# Fitting a helical minibinder to a gp16 family protein

A histidine juts from a helix of our target, a gp16 family protein from Colwelliaceae, offering a ring that can both pack against side chains and form hydrogen bonds. Facing it is a 91-residue minibinder. All structures and binding outcomes here are computed predictions, not laboratory measurements.

Target sequence: MAAQYRPKSWYIKLIHIAKNQLQLDDDLYRSNLKELTGKSSCADMTIPDLVKVLEHMKKSGFKVTSNNKPKLTGPHAKLFSLWQEMADAGYIKNRTYSALEAWATANCKTKNGGVPVAKLEWFTPMMFSQAIEQLKTWNQRELCKARNIEA

Starting binder: SSSAAERFRRFLRSKSESELMVLLEGGKLEEIKELFFRALFDYYDRRYDEAGEDEEEARRIDRELIRRWREMDRLYFRAREELRRRRRERQ

A model of the two together, with the target as the first chain:
Amino acid sequence: MAAQYRPKSWYIKLIHIAKNQLQLDDDLYRSNLKELTGKSSCADMTIPDLVKVLEHMKKSGFKVTSNNKPKLTGPHAKLFSLWQEMADAGYIKNRTYSALEAWATANCKTKNGGVPVAKLEWFTPMMFSQAIEQLKTWNQRELCKARNIEA
Amino acid sequence: SSSAAERFRRFLRSKSESELMVLLEGGKLEEIKELFFRALFDYYDRRYDEAGEDEEEARRIDRELIRRWREMDRLYFRAREELRRRRRERQ
């Protein structure tokens, strides 16, 4: 699995949501953290450690939903916002995150040594930068066409 | 104004030991701590939005959030364990 590009705080927030949903006793929760990762606090964990904790909580019944997912931030959020703006302007036919992911994973593999990354949330900073620049260039071309037509 | 961690510290100081023991026994102390964690996350979500495409600032914000999260988690755990210890000694 390719390394995920999300900040640690995203995972920590989701793990807190999971703990509350599962109504885990704090002693049991902290014991599970120690057993799974060797660490008693999420703040001391690496992202792979946090992924282990989250996967364990999913196996214990935690369900990730659109309502409990942390807000996208940084380049990830910027990319999706630009996609939606272009779709609202009529330049992109499908506004959804799924469509963005399909486009990005097909078109933005250069900065990952040519190896495809199946999930947009696993893009590196360089891959996000590449995707954002491609959309900005596409958007500028469409804006120039729109201005020329209106003239 | 004050961070969520500092506000949680002030909350703990504003309560007598007896009041904190009642909150601990009823599970309310953890519920209150979780409200402060939500306030912490909401503040940093706004900070991320303000950073926009600035990747270096976003990394700085992430490190700061984790530091503040750790402070608040340690405050809660230490307070809880000290209260549990004192309860045992009174029996």

That histidine is the target's H16. The binder meets it with E34 and F37 from helix 3 and W69 from helix 4, while charged residues along both helices form salt bridges nearby. Each trial mutates the best binder so far, called the parent.

## 1. F37M+E55Q+D62Y

Problem: What is the expected effect of F37M+E55Q+D62Y on binding?

Solution: It is expected to weaken binding greatly. In the parent, F37 rests against target H16, E55 touches target P125, and D62 hydrogen-bonds to both the side chain and backbone of target S9. A bulky tyrosine may not fit where aspartate does, but the variant cannot be placed reliably, and no single mutation can be blamed. The parent stays.

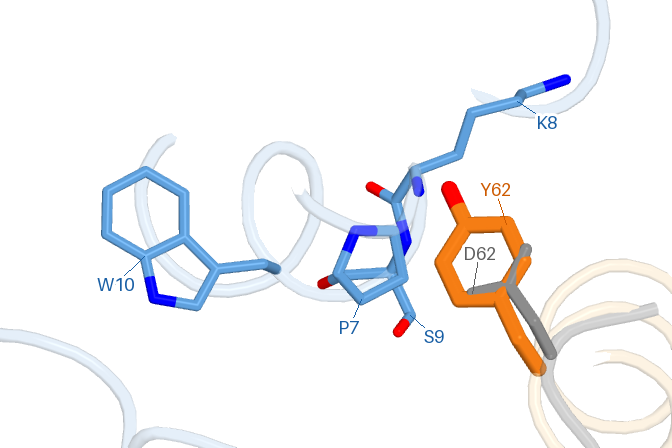
D62Y laid onto the parent's pose near target P7, K8, S9 and W10, with the old side chain gray, the new one orange and target residues blue. Dashes in these pictures mark polar contacts in a single prediction; the text follows the consensus of the predictions, so the two can differ.

## 2. R59L+D73N

Problem: True or false: R59L+D73N is predicted to bind less tightly than the parent.

Solution: True, by a wide margin. On helix 4, R59 only grazes target P125, whereas D73 forms a salt bridge with target R30. Asparagine keeps aspartate's shape without its charge, making that bridge a plausible loss. With two mutations and no dependable pose, this remains an inference.

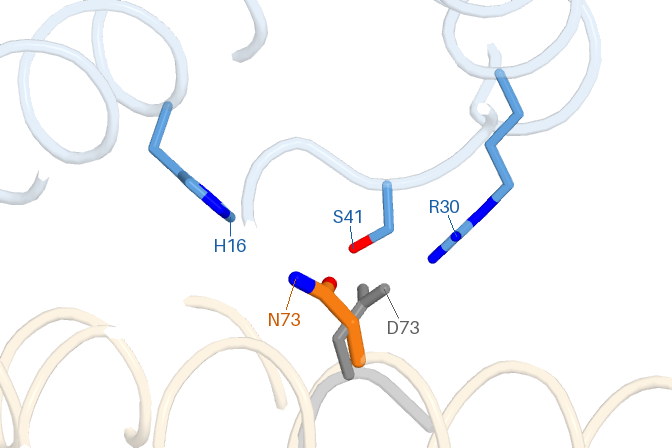
D73N laid onto the parent's pose, with target H16, R30 and S41.

## 3. D73G+F77H+R84K

Problem: Would D73G+F77H+R84K make the binder better?

Solution: Probably not; it looks far worse. The parent holds target R30 with D73's charge and F77's ring, while R84 pairs with target D27. All three side chains change, and glycine may also loosen helix 4. No clear binding arrangement emerges to separate these effects.

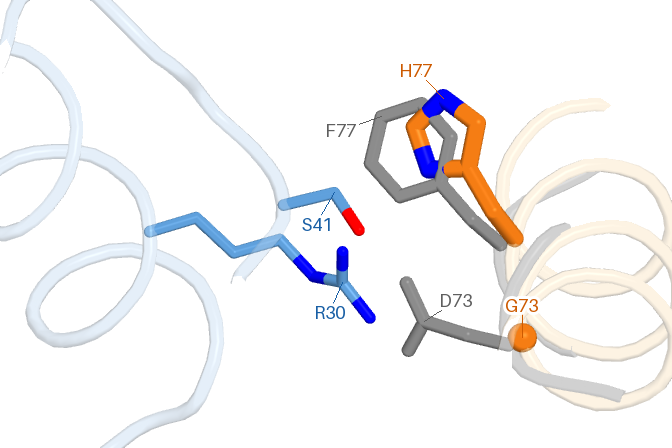
F77H and D73G laid onto the parent's pose, beside target R30 and S41.

## 4. F41Y+F77E

Problem: Does F41Y+F77E represent an improvement in binding?

Solution: No, the prediction is a large regression, with no trustworthy pose. Binder F41 originally packs against target K13, and F77 against target R30. The first gains a hydroxyl that may be awkward to bury, and the second trades its ring for an acid. Either could hurt.

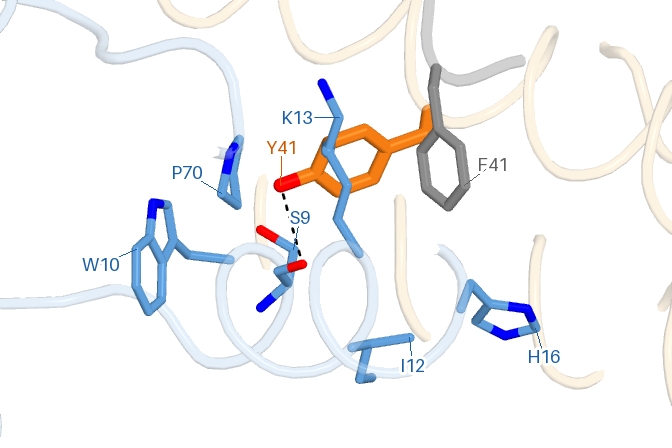
F41Y among target S9, W10, I12, K13, H16 and P70.

## 5. E30V+E34L+R84H

Problem: In short, how should E30V+E34L+R84H affect binding?

Solution: Predicted binding drops sharply. The parent's E30 and R84 form salt bridges with target K19 and D27 respectively, and E34 hydrogen-bonds to target H16. Valine and leucine cannot make those polar contacts, and histidine is short and mostly neutral. Together, that may explain why the variant finds no convincing placement.

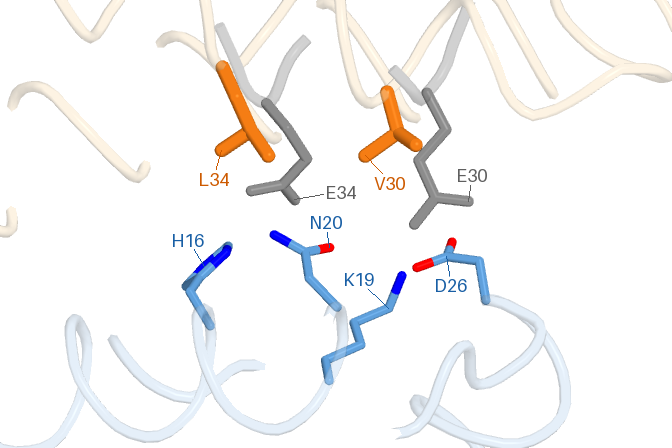
E34L and E30V laid onto the parent's pose, near target H16, K19, N20 and D26.

## 6. Y48W+E55W+E81N

Problem: True or false: Y48W+E55W+E81N loosens the modelled grip on the target.

Solution: True, severely. In the parent, Y48 hydrogen-bonds to target S9, E55 touches target P125, and E81 lies near the like-charged target D27. Two large tryptophans may cost more than easing that repulsion gains, though the pose is too uncertain to tell.

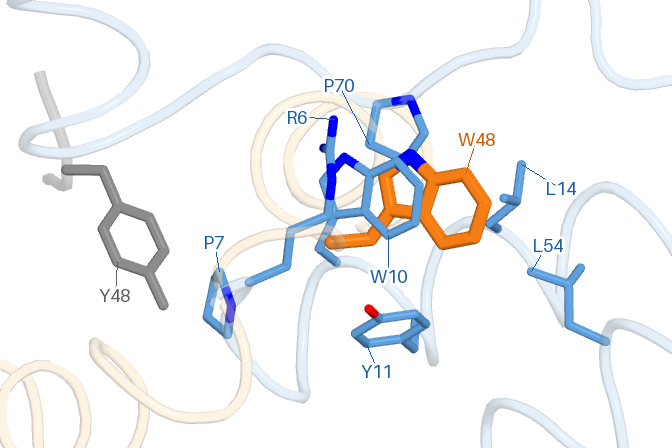
Y48W laid onto the parent's pose, with target P7, W10, Y11 and P70.

## 7. F77D

Problem: Would F77D give a better binder?

Solution: Probably not; it looks much worse, and its placement becomes unreliable. An acid beside target R30 sounds attractive, but arginine also has a broad, flat face, and the parent's F77 packs against this residue. This lone mutation suggests that position 77 needs packing surface that a small, charged aspartate cannot supply.

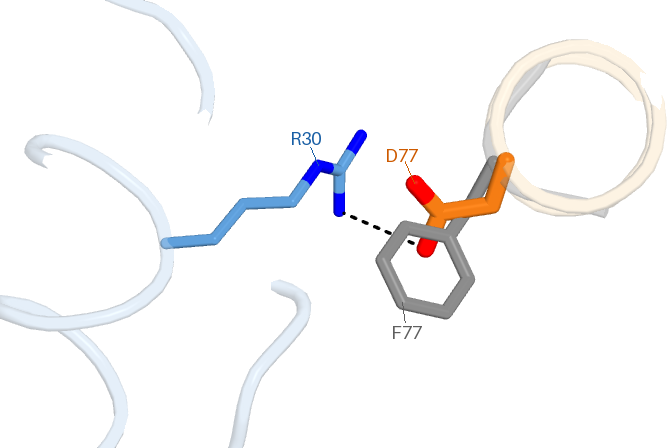
F77D beside target R30.

## 8. F77Y

Problem: Is F77Y an improvement on the parent?

Solution: No; predicted binding is about the same. Tyrosine lies against target R30 as phenylalanine does, supporting the idea that packing matters here. The added hydroxyl brings no evident benefit, and the starting design remains the parent.

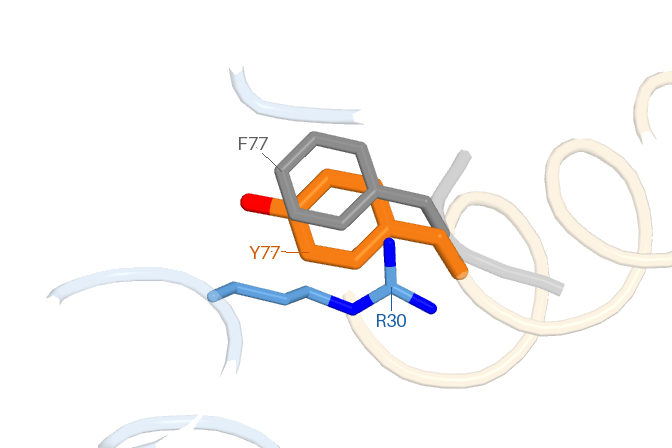
F77Y beside target R30.

## 9. E30Q+D45E+E81D

Problem: What should we expect from E30Q+D45E+E81D?

Solution: Much weaker predicted binding. E30Q removes the charge that pairs with target K19, D45E lengthens the partner of target K13, and E81D keeps an acid near target D27. Each looks conservative, yet together they leave no credible pose. The contacts do not reveal which matters most.

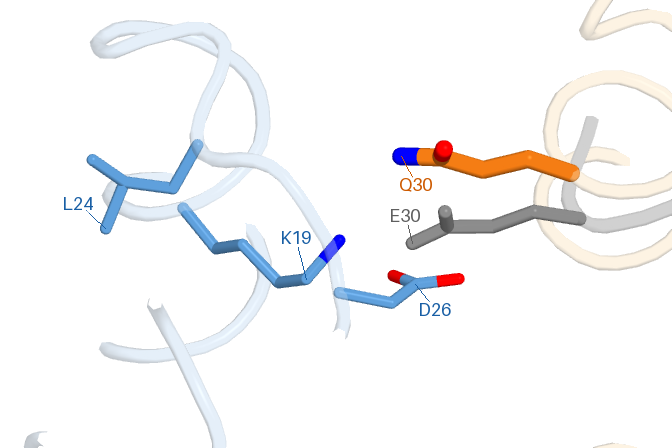
E30Q with target K19, L24 and D26.

## 10. A58K+I66T+W69Y

Problem: True or false: A58K+I66T+W69Y is expected to bind less tightly than the parent.

Solution: False; it is predicted to bind more tightly and becomes the parent. On helix 4, Y69 keeps tryptophan's packing against target I12, H16, C42 and A43, and adds a hydrogen bond to H16. T66 only brushes target K8 and A43, where isoleucine packs, and position 58 has no lasting contact before or after.

Elsewhere, binder K33 and E34 gain salt bridges to target D26 and K19 respectively, while E55 leaves target P125. Tyrosine's hydroxyl is an appealing explanation, but the three mutations share the credit.

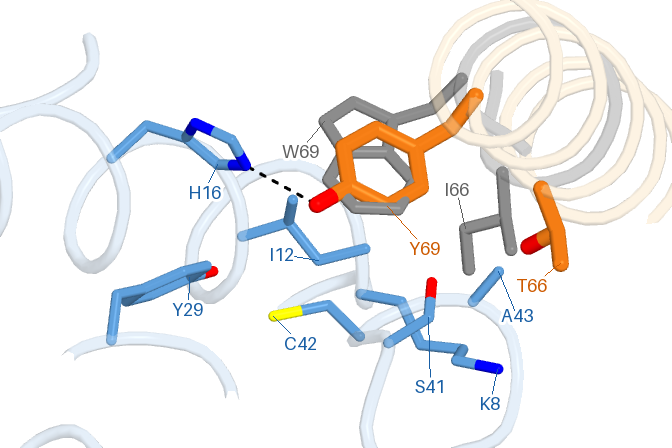
W69Y and I66T with target K8, I12, H16, C42 and A43.

## 11. D42Q+Y48I+E55Q

Problem: Would D42Q+Y48I+E55Q help?

Solution: Probably not; binding looks unchanged. Binder positions 42 and 55 make no persistent contact in either version. At position 48, tyrosine's packing against target P7 gives way to isoleucine's against target T73, apparently an even trade. These mutations are not kept.

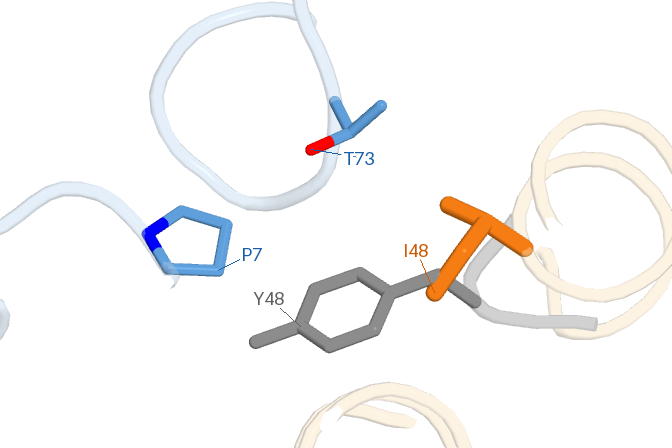
Y48I with target P7 and T73.

## 12. E34Y

Problem: Does E34Y improve binding to the target?

Solution: No, it is a predicted regression. The parent's E34 does two polar jobs, hydrogen-bonding to target H16 and pairing with target K19. Tyrosine does neither, instead resting on target I17 and N20 in an altered pose. That packing seems a poor substitute for the carboxylate.

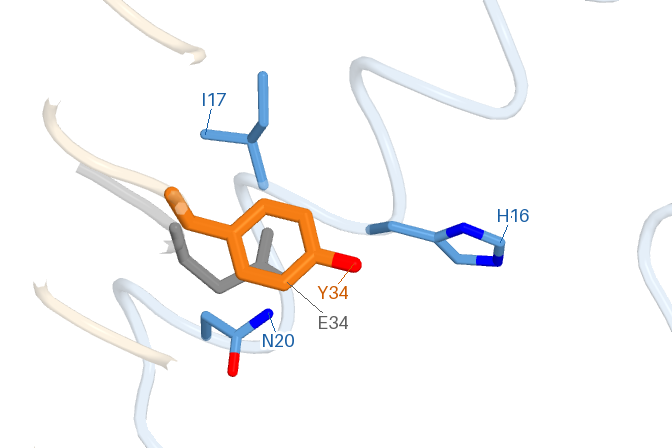
E34Y near target H16, I17 and N20, with the parent laid onto the variant's pose.

## 13. E34T+D49H

Problem: Briefly, what is E34T+D49H expected to do?

Solution: It is expected to diminish binding greatly. Short, neutral T34 loses the links to target H16 and K19 and scarcely reaches N20. H49 skims target T73, where aspartate has no steady contact, and binder E30 loses its hydrogen bond and packing with target D26. This fits a need for glutamate at 34, although D49H may contribute.

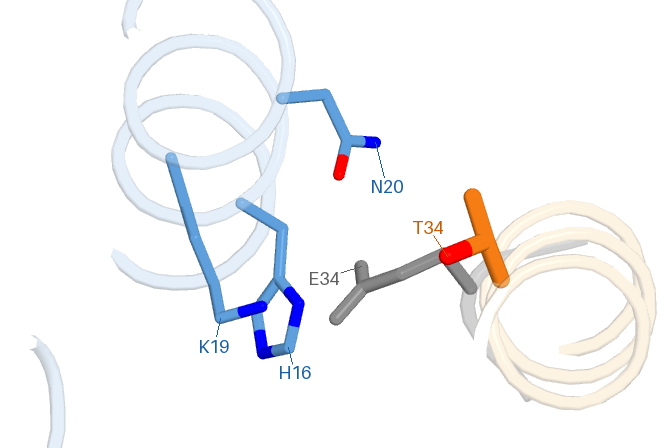
E34T with target H16, K19 and N20.

## 14. F77M+R80Y+R84L

Problem: True or false: F77M+R80Y+R84L has weaker predicted binding than the parent.

Solution: True, so the parent stays. M77 still packs against target R30, but the salt bridges from R80 to target D26 and D27, and from R84 to D27, disappear. Binder Y80 and Y76 form hydrogen bonds to those acids instead. The acidic patch probably prefers positive partners, though methionine's effect is not isolated.

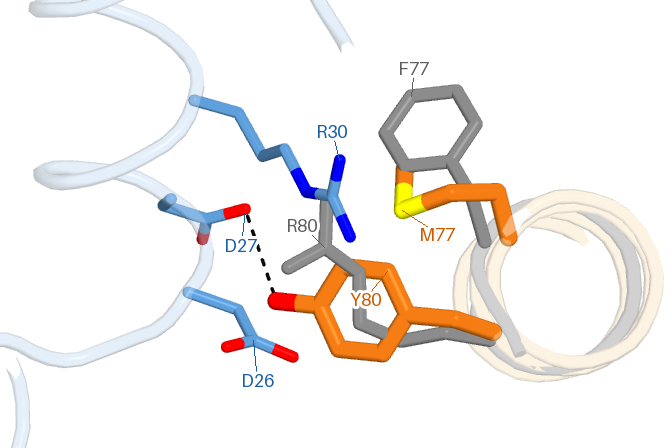
R80Y and F77M near target D26, D27 and R30, with the parent laid onto the variant's pose.

## 15. F41I+D45I

Problem: Would F41I+D45I make the binder better?

Solution: Probably, yes, and both mutations carry forward. On helix 3, I41 retains contact with target I12, K13 and H16 and adds S9. One turn along, I45 gives up the salt bridge to target K13 and packs against S9, K13 and P70. Binder D49 and T66 also gain hydrogen bonds to target T73 and K8 respectively, though E30 and R70 lose theirs to the target backbone.

Lysine's charge sits at the end of a long hydrocarbon stalk, which may be why a nonpolar pair suits this patch.

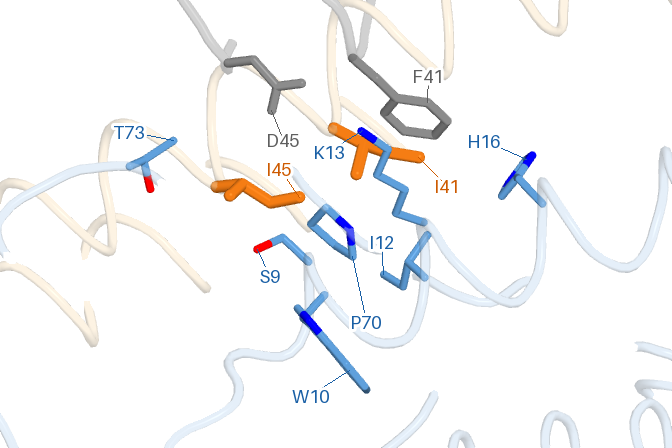
F41I and D45I with target S9, I12, K13, H16 and P70.

## 16. L65F

Problem: Does L65F represent an improvement in binding?

Solution: Yes, a predicted improvement, making it the new parent. From helix 4, leucine packs only against target S9, while phenylalanine reaches K8 and I12 too. The larger ring probably fills spare room along the target helix. Binder R70 also regains its hydrogen bond to the backbone of target A43, while T66 loses its packing there.

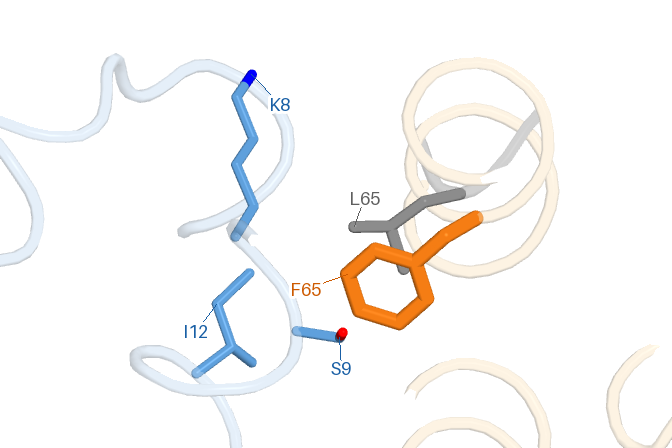
L65F with target K8, S9 and I12.

## 17. I45L

Problem: What is the expected effect of I45L?

Solution: Essentially no change in predicted binding. The parent's I45 now touches target S9, W10, K13 and P70, and leucine meets the same residues. Nonpolar bulk seems to matter more here than where the side chain branches. The parent is retained.

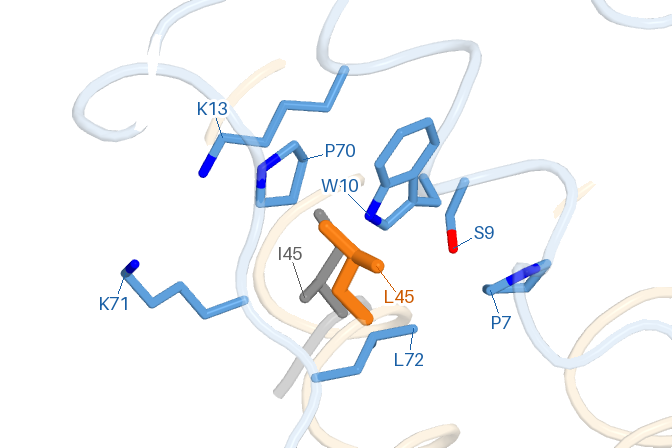
I45L with target S9, W10, K13 and P70.

## What this target wants

The best design comes from trial 16. It carries F41I+D45I+A58K+L65F+I66T+W69Y and is predicted to bind far better than the start, with a confidently modelled interface.

Final binder: SSSAAERFRRFLRSKSESELMVLLEGGKLEEIKELFFRALIDYYIRRYDEAGEDEEEKRRIDREFTRRYREMDRLYFRAREELRRRRRERQ

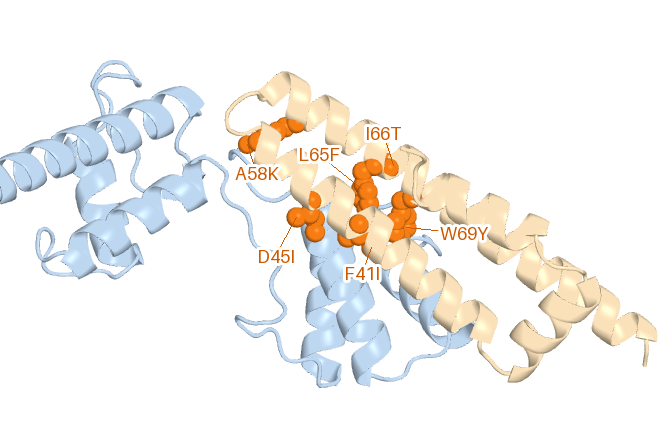
The final complex, with the target pale blue, the binder pale orange and side chains that differ from the start shown as orange spheres.

The predictions favor a nonpolar core against the target helix running from K8 to H16. On the binder, that means isoleucine at 41, isoleucine or leucine at 45, and phenylalanine at 65. Binder F37 and Y69 pack around target H16, with the tyrosine also supplying a hydrogen bond. I41 and Y69 arrive alongside other mutations, so their individual worth is uncertain.

Around that core, the predictions favor matched charges. The clearest case is binder E34, which reaches target H16 and K19. Combined mutations also suggest keeping binder E30 for target K19, D73 for target R30, and R80 and R84 for the target's acidic D26 and D27 patch. Binder position 77 does best with phenylalanine or tyrosine against target R30.

The changes to avoid, by these predictions, are an acid at 77, loss of glutamate at 34, and removal of the outer salt bridges. A charged target residue does not always call for the opposite charge: beside K13 and R30, a side chain that packs well can be the better choice.